The starting design was a 66-residue minibinder that laid a five-stranded sheet against its target, a Bacillaceae transposase IS204/IS1001/IS1096/IS1165 zinc-finger domain-containing protein.

Target sequence: MYCHYINKLLNIPEIHVNDMTFDDREDVVYFQVEPVQFVQACPCCGSPYVKRNGTPYKRQVRHLPLMEWRTILLVPSINMTCMDCDAHFVWQYDFVKPKKQYTQAFQEKLIQQGLGTTIQAMASFQSVPYATAERYYKRGLAIQSNNKHTGNVYSGCYGA

Starting binder: QRRRERRREFVFQAYDEDGRRVEIYKYEIDDEVLIVYTFRDKDTGRLIEIQIRNPKGELLERIKIQ

Structure prediction before any mutation:
């Protein structure tokens, strides 16, 4: 299923949605996504002549909430081989870094919320483990300390 | 390097003529405004439908959950 306006609500131009599944009992929605681009050039030699290897596994990546649901993106981990230099690499996304479980947008939200609330409240509002909330809380404090004279850095302004 | 902004605002809760619970959210994404309606069954509270409309009330997208 491809939904143009649902895709806009995710606000990630790098991907499009292929399928959507709501789990109302757990207050979560799952999106199967694919990159919009067909190819990503080799990082070693710049060649556009690359091939995808095997069947990608799907990473579960937490994104900003949709309405009141926790949003989990099923992001393909796409292995590729350059046909010109034989380099092996994995598709690099801007919206989520390798091995991360949260999109950059969600990480920024956690950092911003941590500056305005307690670790316990942040963990509850965002349905993340306390250790995760504490990590992003400390990251926000480190950013604030480095930018003491320029004020806080915030991205977006919306409720939990 | 592209800055993307998404603002979500819970607007209010209402009931339609069939008694279904309707929750309304306003999303501001860059320069576009989308109004999102969630419809829940009056008896069970289960999510039935999502409607996305523009500020003029025109239906842009409808998603039935079951």
């Amino acid at each position: 299923m491809y939904c143009h306006y649902i895709n806009k609500l995710l606000n990630i131009p790098e991907i499009h949605v292929n399928d959507m599944t709501f789990d109302d009992r757990e207050d979560v929605v799952y999106f199967q996504v694919e990159p919009v681009q067909f190819v990503q050039a080799c990082p070693c030699c710049g060649s556009p002549y690359v091939k995808r290897n095997g069947t990608p596994y799907k990473r579960q990546v937490r994104h900003l909430p949709l309405m009141e649901w926790r949003t989990i993106l099923l992001v393909p981990s796409i292995n590729m081989t350059c046909m010109d230099c034989d380099a092996h690499f994995v598709w690099q996304y801007d919206f989520v870094k390798p091995k991360k479980q949260y999109t950059q947008a969600f990480q920024e939200k956690l950092i911003q919320q941590g500056l305005g609330t307690t670790i316990q409240a942040m963990a509850s509002f965002q349905s993340v483990p306390y250790a995760t909330a504490e990590r992003y809380y400390k990251r926000g404090l480190a950013i604030q300390s480095n930018n003491k004279h320029t004020g806080n850095v915030y991205s977006g302004c919306y409720g939990a | 390097q592209r800055r993307r902004e998404r603002r979500r605002e819970f607007v209010f809760q209402a009931y339609d003529e069939d008694g279904r619970r309707v929750e309304i959210y306003k999303y501001e994404i860059d320069d576009e405004v989308l109004i999102v309606y969630t419809f829940r069954d009056k008896d069970t509270g289960r999510l039935i439908e999502i409607q996305i409309r523009n500020p003029k009330g025109e239906l842009l997208e409808r998603i039935k959950i079951q």

All structures and binding effects described here were computed, not measured.

The binder's Tyr27 and Val36 covered the target's Leu9 and Met67, while Ile52 and Leu60 met the target helix at Tyr5. In a binder loop, Leu47 rested against target Phe22 and Trp69. Around this hydrophobic center, the binder's Arg6, Arg8 and Glu61 hydrogen-bonded to target backbone, and its Glu32 and Arg40 formed salt bridges.

Here's my read on G45N: probably no real difference in predicted affinity. Binder Gly45, in a loop, only grazed target Asp24, and asparagine found no steady partner for its amide. The starting design remained the running best.

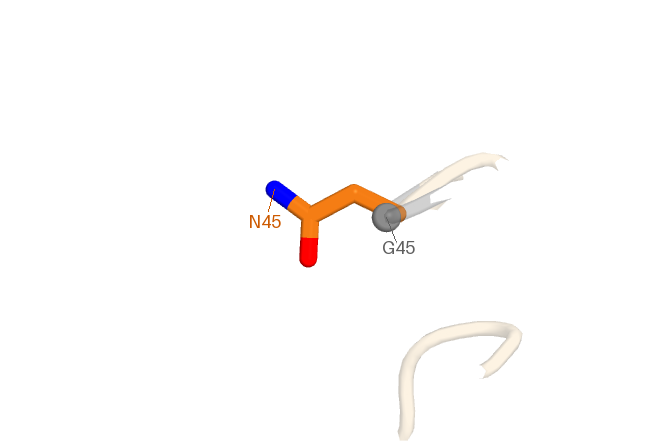
G45N, with the old residue gray and the new orange; target residues, blue in close-ups, are too distant to appear here. Here and below, any dashes link polar atoms that lie close in one sampled model; the text goes by what most predictions agree on, which may be fewer bonds.

The binder with T38K/R46K/L47F was predicted to be comparable to the running best. On strand 3, Lys38 hydrogen-bonded to the backbone of target Met67, but binder Arg8 lost its bond to that residue, possibly an even trade. In the loop, Phe47 kept leucine's contacts and Lys46 stayed peripheral. None was carried forward.

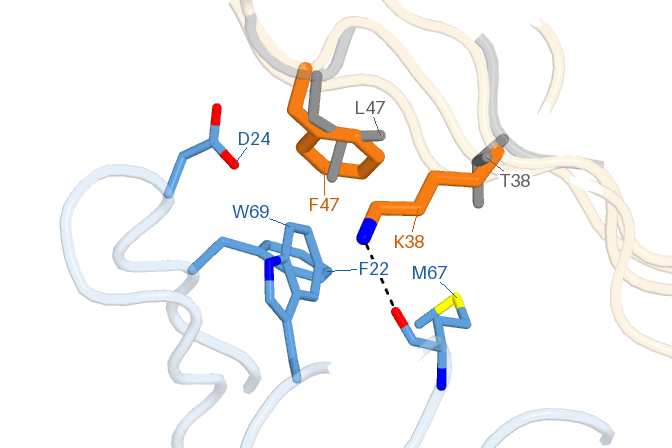
L47F and T38K with target Phe22, Asp24, Met67 and Trp69.

Given R4L/G45V/I65F, binding was expected to be unaltered, and these loop mutations were dropped. Leu4 gave up arginine's contacts with target Asn11 and Pro13, Val45 only brushed target Asp24, and Phe65 met target Phe22 as isoleucine had. The contacts of binder Arg4 seemed dispensable in this combination.

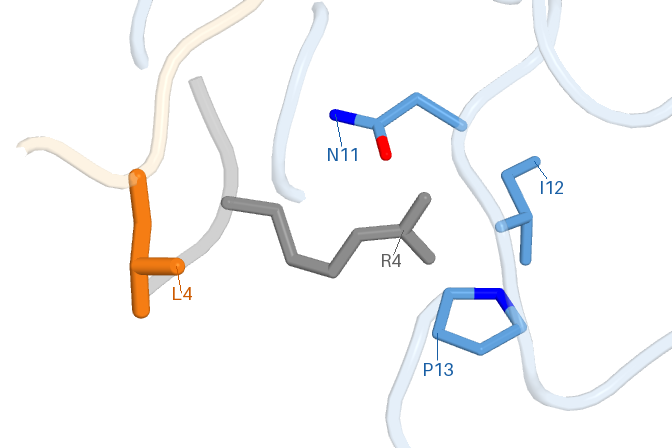
R4L with target Asn11, Ile12 and Pro13.

R4E/R8W/E61R was worth a look, because it greatly impaired predicted binding. The candidate could not be placed reliably, so only the old contacts offer clues. Binder Glu61 had accepted backbone hydrogen bonds from target His4, Tyr5 and Ile6, at the start of a helix, where negative charge is favorable. Arginine would suit that site poorly, although replacing the binder's hydrogen-bonding Arg4 and Arg8 may also have mattered.

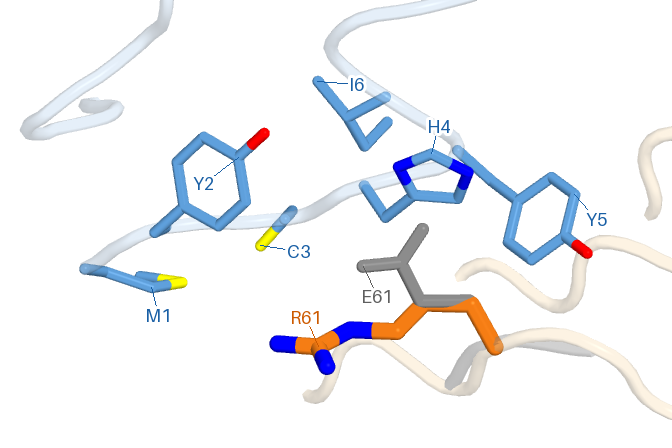
E61R laid onto the earlier pose, beside target Met1 through Ile6.

Predicted binding after Y27V/V36N/L60A was far weaker, and no trustworthy arrangement emerged. Two mutations shrank side chains that had covered target Leu9, Met67 and Tyr5, and V36N put a polar amide in the hydrophobic center. Lost nonpolar packing was a plausible cause, though no mutation could be singled out.

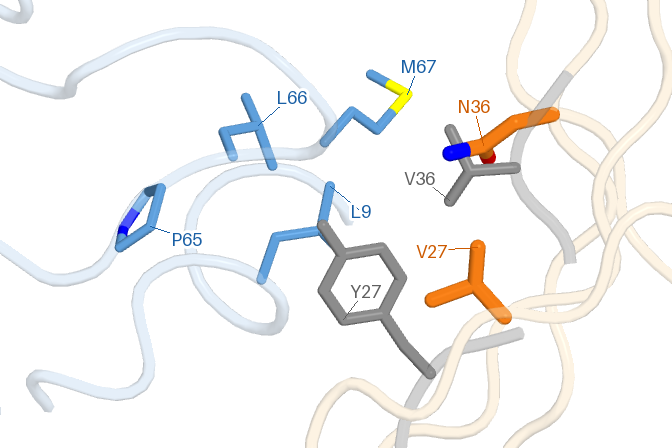
Y27V and V36N with target Leu9, Pro65, Leu66 and Met67.

The way I see it, Y27L/E32P/I52R was a large loss for predicted binding. Again the binder's placement was uncertain. Leu27 removed an aromatic ring, Pro32 replaced the salt-bridge partner of target Lys8 with a residue ill suited to strands, and Arg52 brought charge where isoleucine had met target Tyr5 and Ile6. Any of these could have hurt.

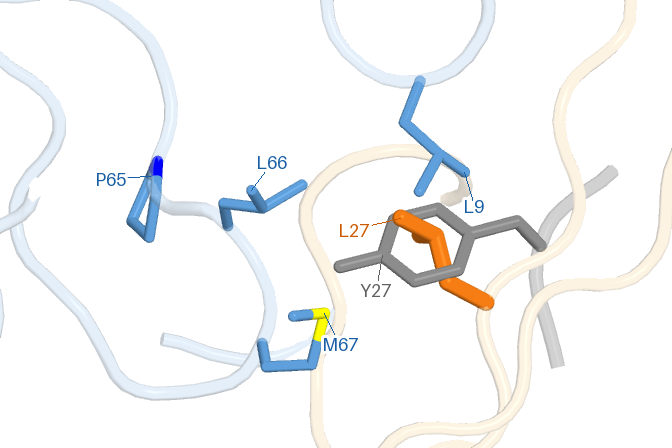
Y27L laid onto the earlier pose, beside target Leu9, Pro65, Leu66 and Met67.

Here's my read on R8E/Y27F/D30N: probably a gain in predicted affinity. On strand 2, Phe27 lost tyrosine's hydrogen bond but nestled against target Leu66 as well as Leu9 and Met67, suggesting that a plain ring suited this greasy patch. Glu8 preserved arginine's contacts with target Met67, and Asn30 lightly touched target Asn11. The credit could not be divided, and all three entered the running best.

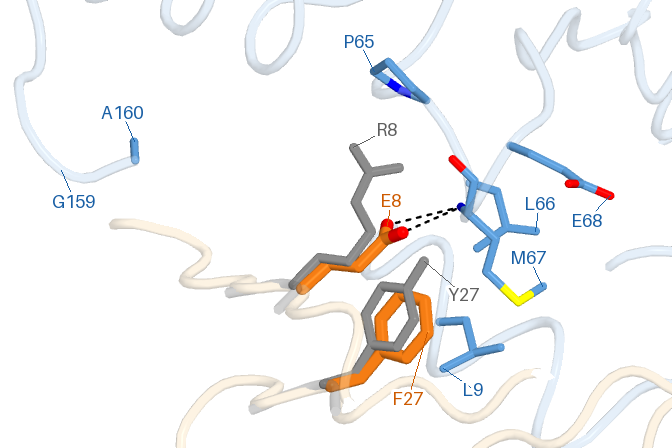
Y27F and R8E with target Leu9 and Pro65 through Glu68.

The binder with E8T was a weaker predicted hit than the running best. On strand 1, Glu8 had lain against target Met67 and hydrogen-bonded to its backbone. Threonine made no steady contact, probably because it was too short. Binder Arg6 and Thr38 also lost some packing.

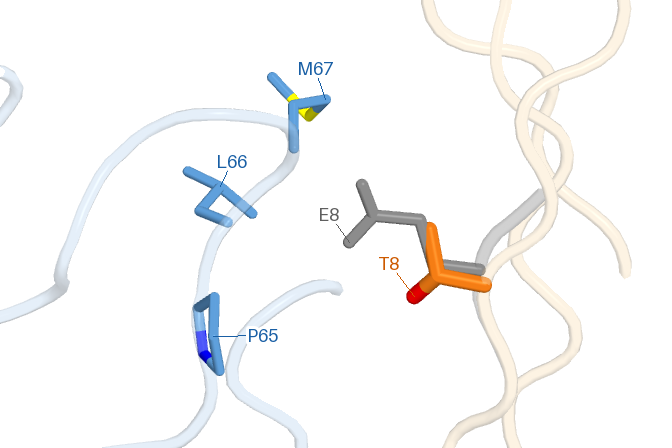
E8T with target Pro65, Leu66 and Met67.

Given N30T/R40H/E61L, binding was expected to be diminished. His40 lost arginine's salt bridges to target Asp24 and Glu68. On strand 5, Leu61 still touched the target helix, but its nonpolar side chain could not cap the backbone as glutamate had. Either loss could explain the result, while binder Thr30 stayed as marginal as asparagine.

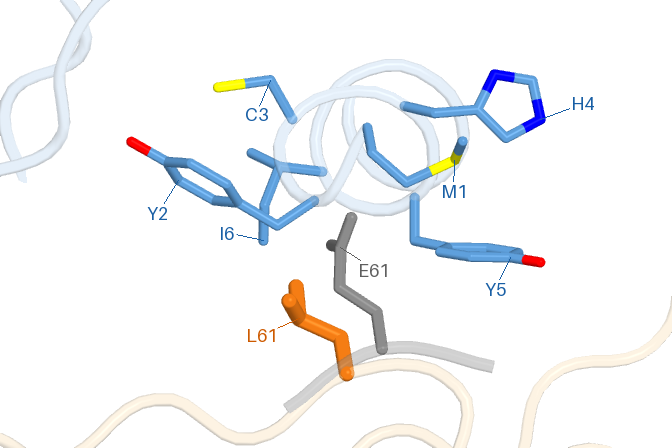
E61L with target Met1 through Ile6.

E5T/L47F/I63V was worth a look, because it improved predicted binding, and it became the running best. Thr5 kept a backbone hydrogen bond to target Asn11. Phe47 stayed against target Phe22 and Trp69, here without the backbone bond to Asp24, and Val63 held target Ile6 and Met20 but left Tyr2. These contacts did not explain the gain.

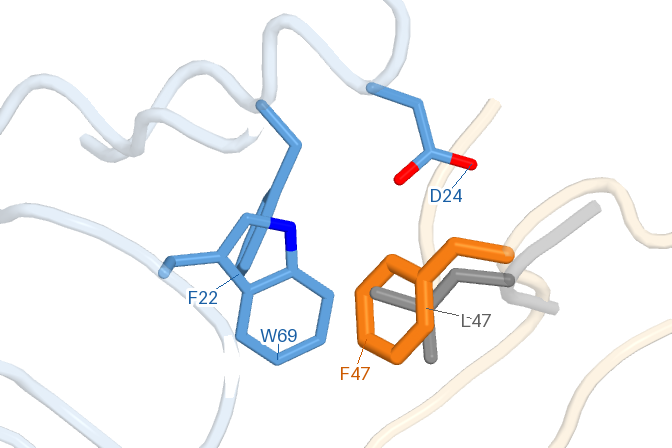
L47F with target Phe22, Asp24 and Trp69.

Predicted binding after A14I/E28V/I65A was about the same, so the running best stood. Binder positions 14 and 28 had no steady target contact before or after. Ala65 no longer reached target Phe22, but binder Val63 now did, perhaps compensating.

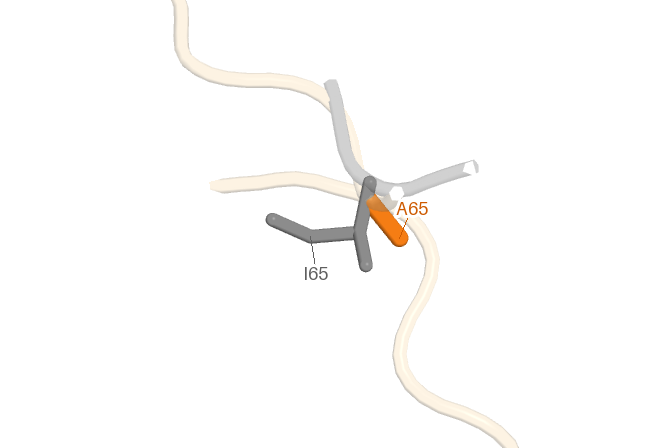
I65A, with the old binder laid onto the new pose and no target residue near enough to draw.

The way I see it, R4N was a loss for predicted binding. Asn4 exchanged arginine's contact with target Pro13 for hydrogen bonds to Asn11, while binder Asn30 lost its own bond to that residue. Since a candidate carrying Leu4 had abandoned target Pro13 without penalty, the rearrangement around Asn11 seemed the likelier cause.

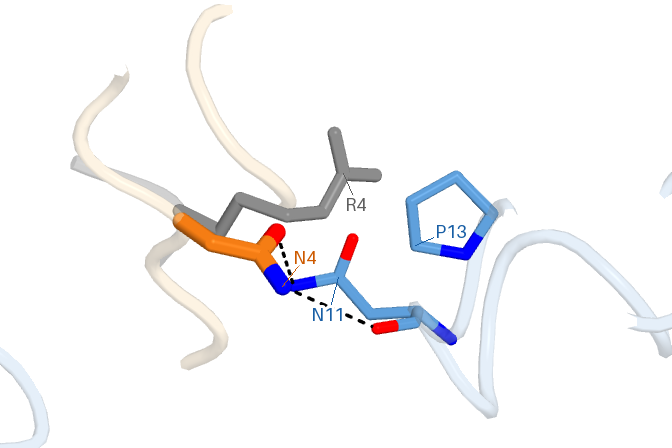
R4N with target Asn11 and Pro13.

Here's my read on E23N: probably a gain in computed affinity. On strand 2, Glu23 had placed a negative charge close to target Glu68. Neutral asparagine hydrogen-bonded to that glutamate instead, and binder Tyr25 and Thr38 gained bonds to it too. Relieving the repulsion apparently let a polar network form, and the mutation joined the running best.

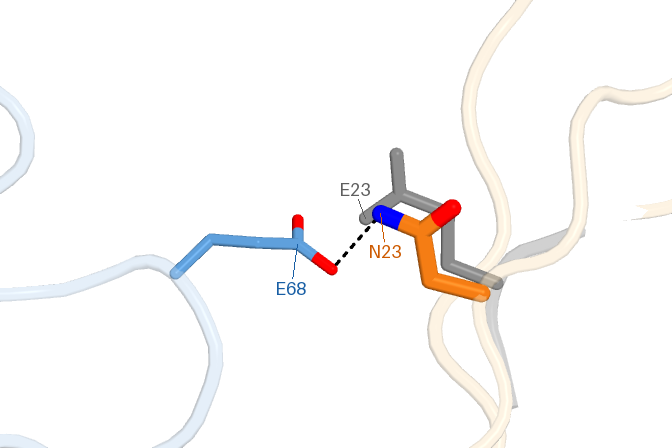
E23N with target Glu68.

The binder with F27M/F47V/L60V was predicted to be weaker than the running best. Met27 kept target Leu9 but lost Leu66 and Met67, suggesting that a flexible chain covered less than a ring. Val47 still touched target Phe22 and Trp69 but lacked the backbone bond to Asp24, which binder Phe47 had by then regained. Val60 stayed on target Tyr5. Their effects could not be separated.

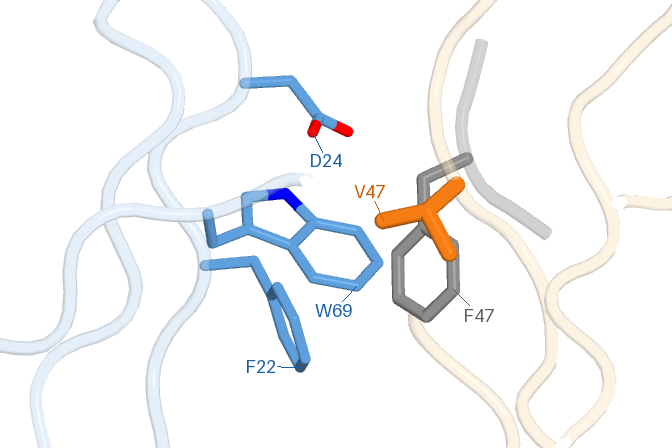
F47V with target Phe22, Asp24 and Trp69.

Given R3H, binding was expected to be unaltered. Arg3, in the binder's opening loop, had no steady partner, and histidine merely skimmed target Cys157. The mutation was not kept.

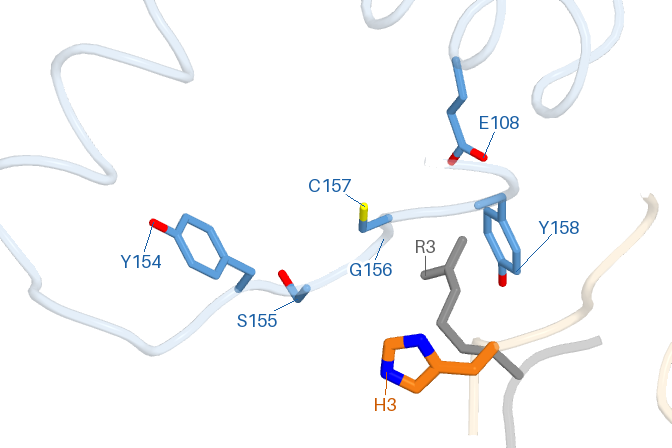
R3H with target Glu108 and Tyr154 through Tyr158.

E8L/E32L/F47H was worth a look, because it impaired modelled binding. Leu8 lost the hydrogen bond to target Met67, and Leu32 lost the salt bridge to target Lys8. His47 gained hydrogen bonds to target Asp24 and Glu68 but left Phe22, while binder Arg40 lost its bridge to target Asp24. The new polar contacts apparently did not repay the combined losses.

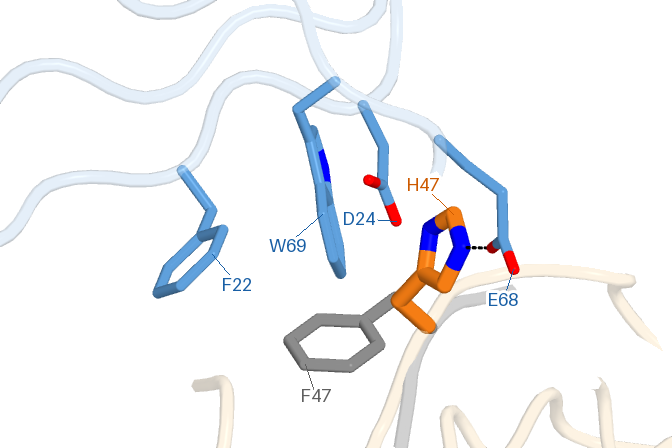
F47H with target Phe22, Asp24, Glu68 and Trp69.

Predicted binding after R3E was about the same, leaving the running best unchanged. Neither side chain engaged the target steadily, which probably explains why even a charge reversal was tolerated at this loop position.

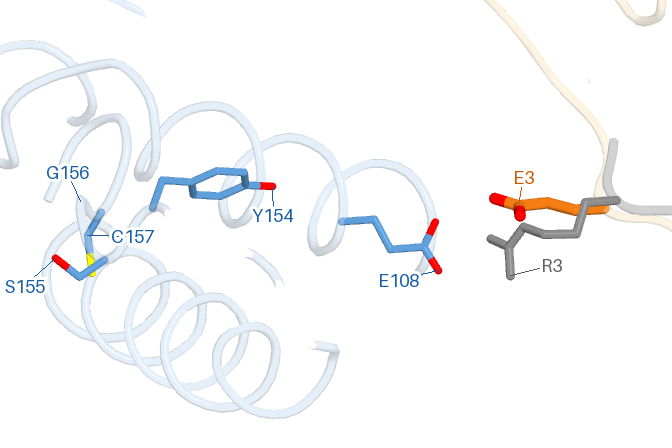
R3E with target Glu108 and Tyr154 through Cys157.

The way I see it, R3Q/R40L/I52V was a loss for predicted binding. Leu40 could not form salt bridges with target Asp24 and Glu68, and binder Thr38 also let go of the latter. On strand 4, the shorter Val52 kept target Tyr5 but lost Ile6. These were likelier causes than binder Gln3, which made no steady contact.

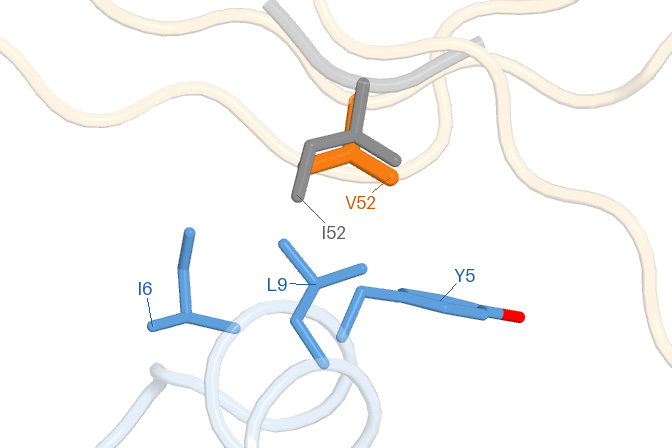
I52V with target Tyr5, Ile6 and Leu9.

Here's my read on R4M/R6I/T38P: probably a loss in predicted affinity. Ile6 on binder strand 1 could not reproduce arginine's hydrogen bonds to the backbone of target Leu9 and Pro65. Pro38 lost target Glu68 and may have strained its strand. Met4 made a backbone bond to target Asn11, but binder Thr5 and Asn30 lost theirs. The cost may have been shared.

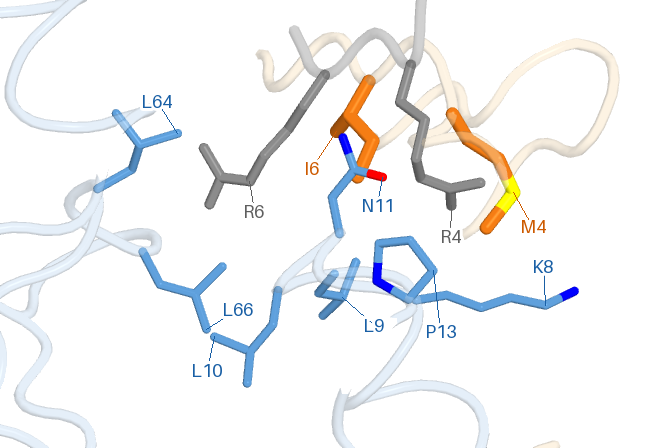
R6I and R4M with target Leu9, Asn11, Pro13 and Leu64.

The best design overall carried E5T/R8E/E23N/Y27F/D30N/L47F/I63V. It was predicted to bind far better than the start, with a confidently modelled interface.

Final binder: QRRRTRREEFVFQAYDEDGRRVNIYKFEINDEVLIVYTFRDKDTGRFIEIQIRNPKGELLERVKIQ

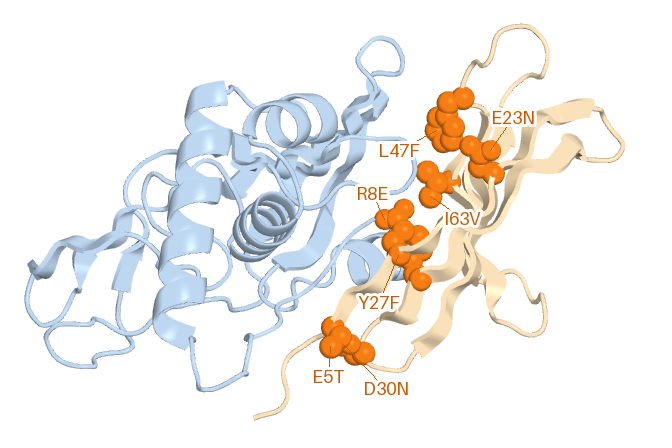
The final complex, with the target pale blue, the binder pale orange and side chains that differ from the start as orange spheres.

For this target, the predictions favored a hydrophobic sheet face with a well-matched polar rim. At the center, binder Phe27 covered target Leu9, Leu66 and Met67, supported by nonpolar binder residues at 36, 50, 52, 60 and 63. Phenylalanine or leucine at binder position 47 suited target Phe22 and Trp69.

At the rim, they favored binder Glu61 to cap the target helix, Arg6 and a long polar side chain at 8 to reach target backbone, Glu32 opposite target Lys8, and Arg40 bridging target Asp24 and Glu68. The only gain isolated to one mutation came from a neutral amide at binder position 23, beside target Glu68. Binder positions 3, 45 and 65 tolerated the replacements tried.

The predictions argued against glutamate at binder position 23, threonine at 8 and asparagine at 4. Less directly, because the mutations came in groups, they also disfavored shrinking the hydrophobic center or making it polar, stripping the rim of its hydrogen bonds and salt bridges, and putting proline into the contacting strands.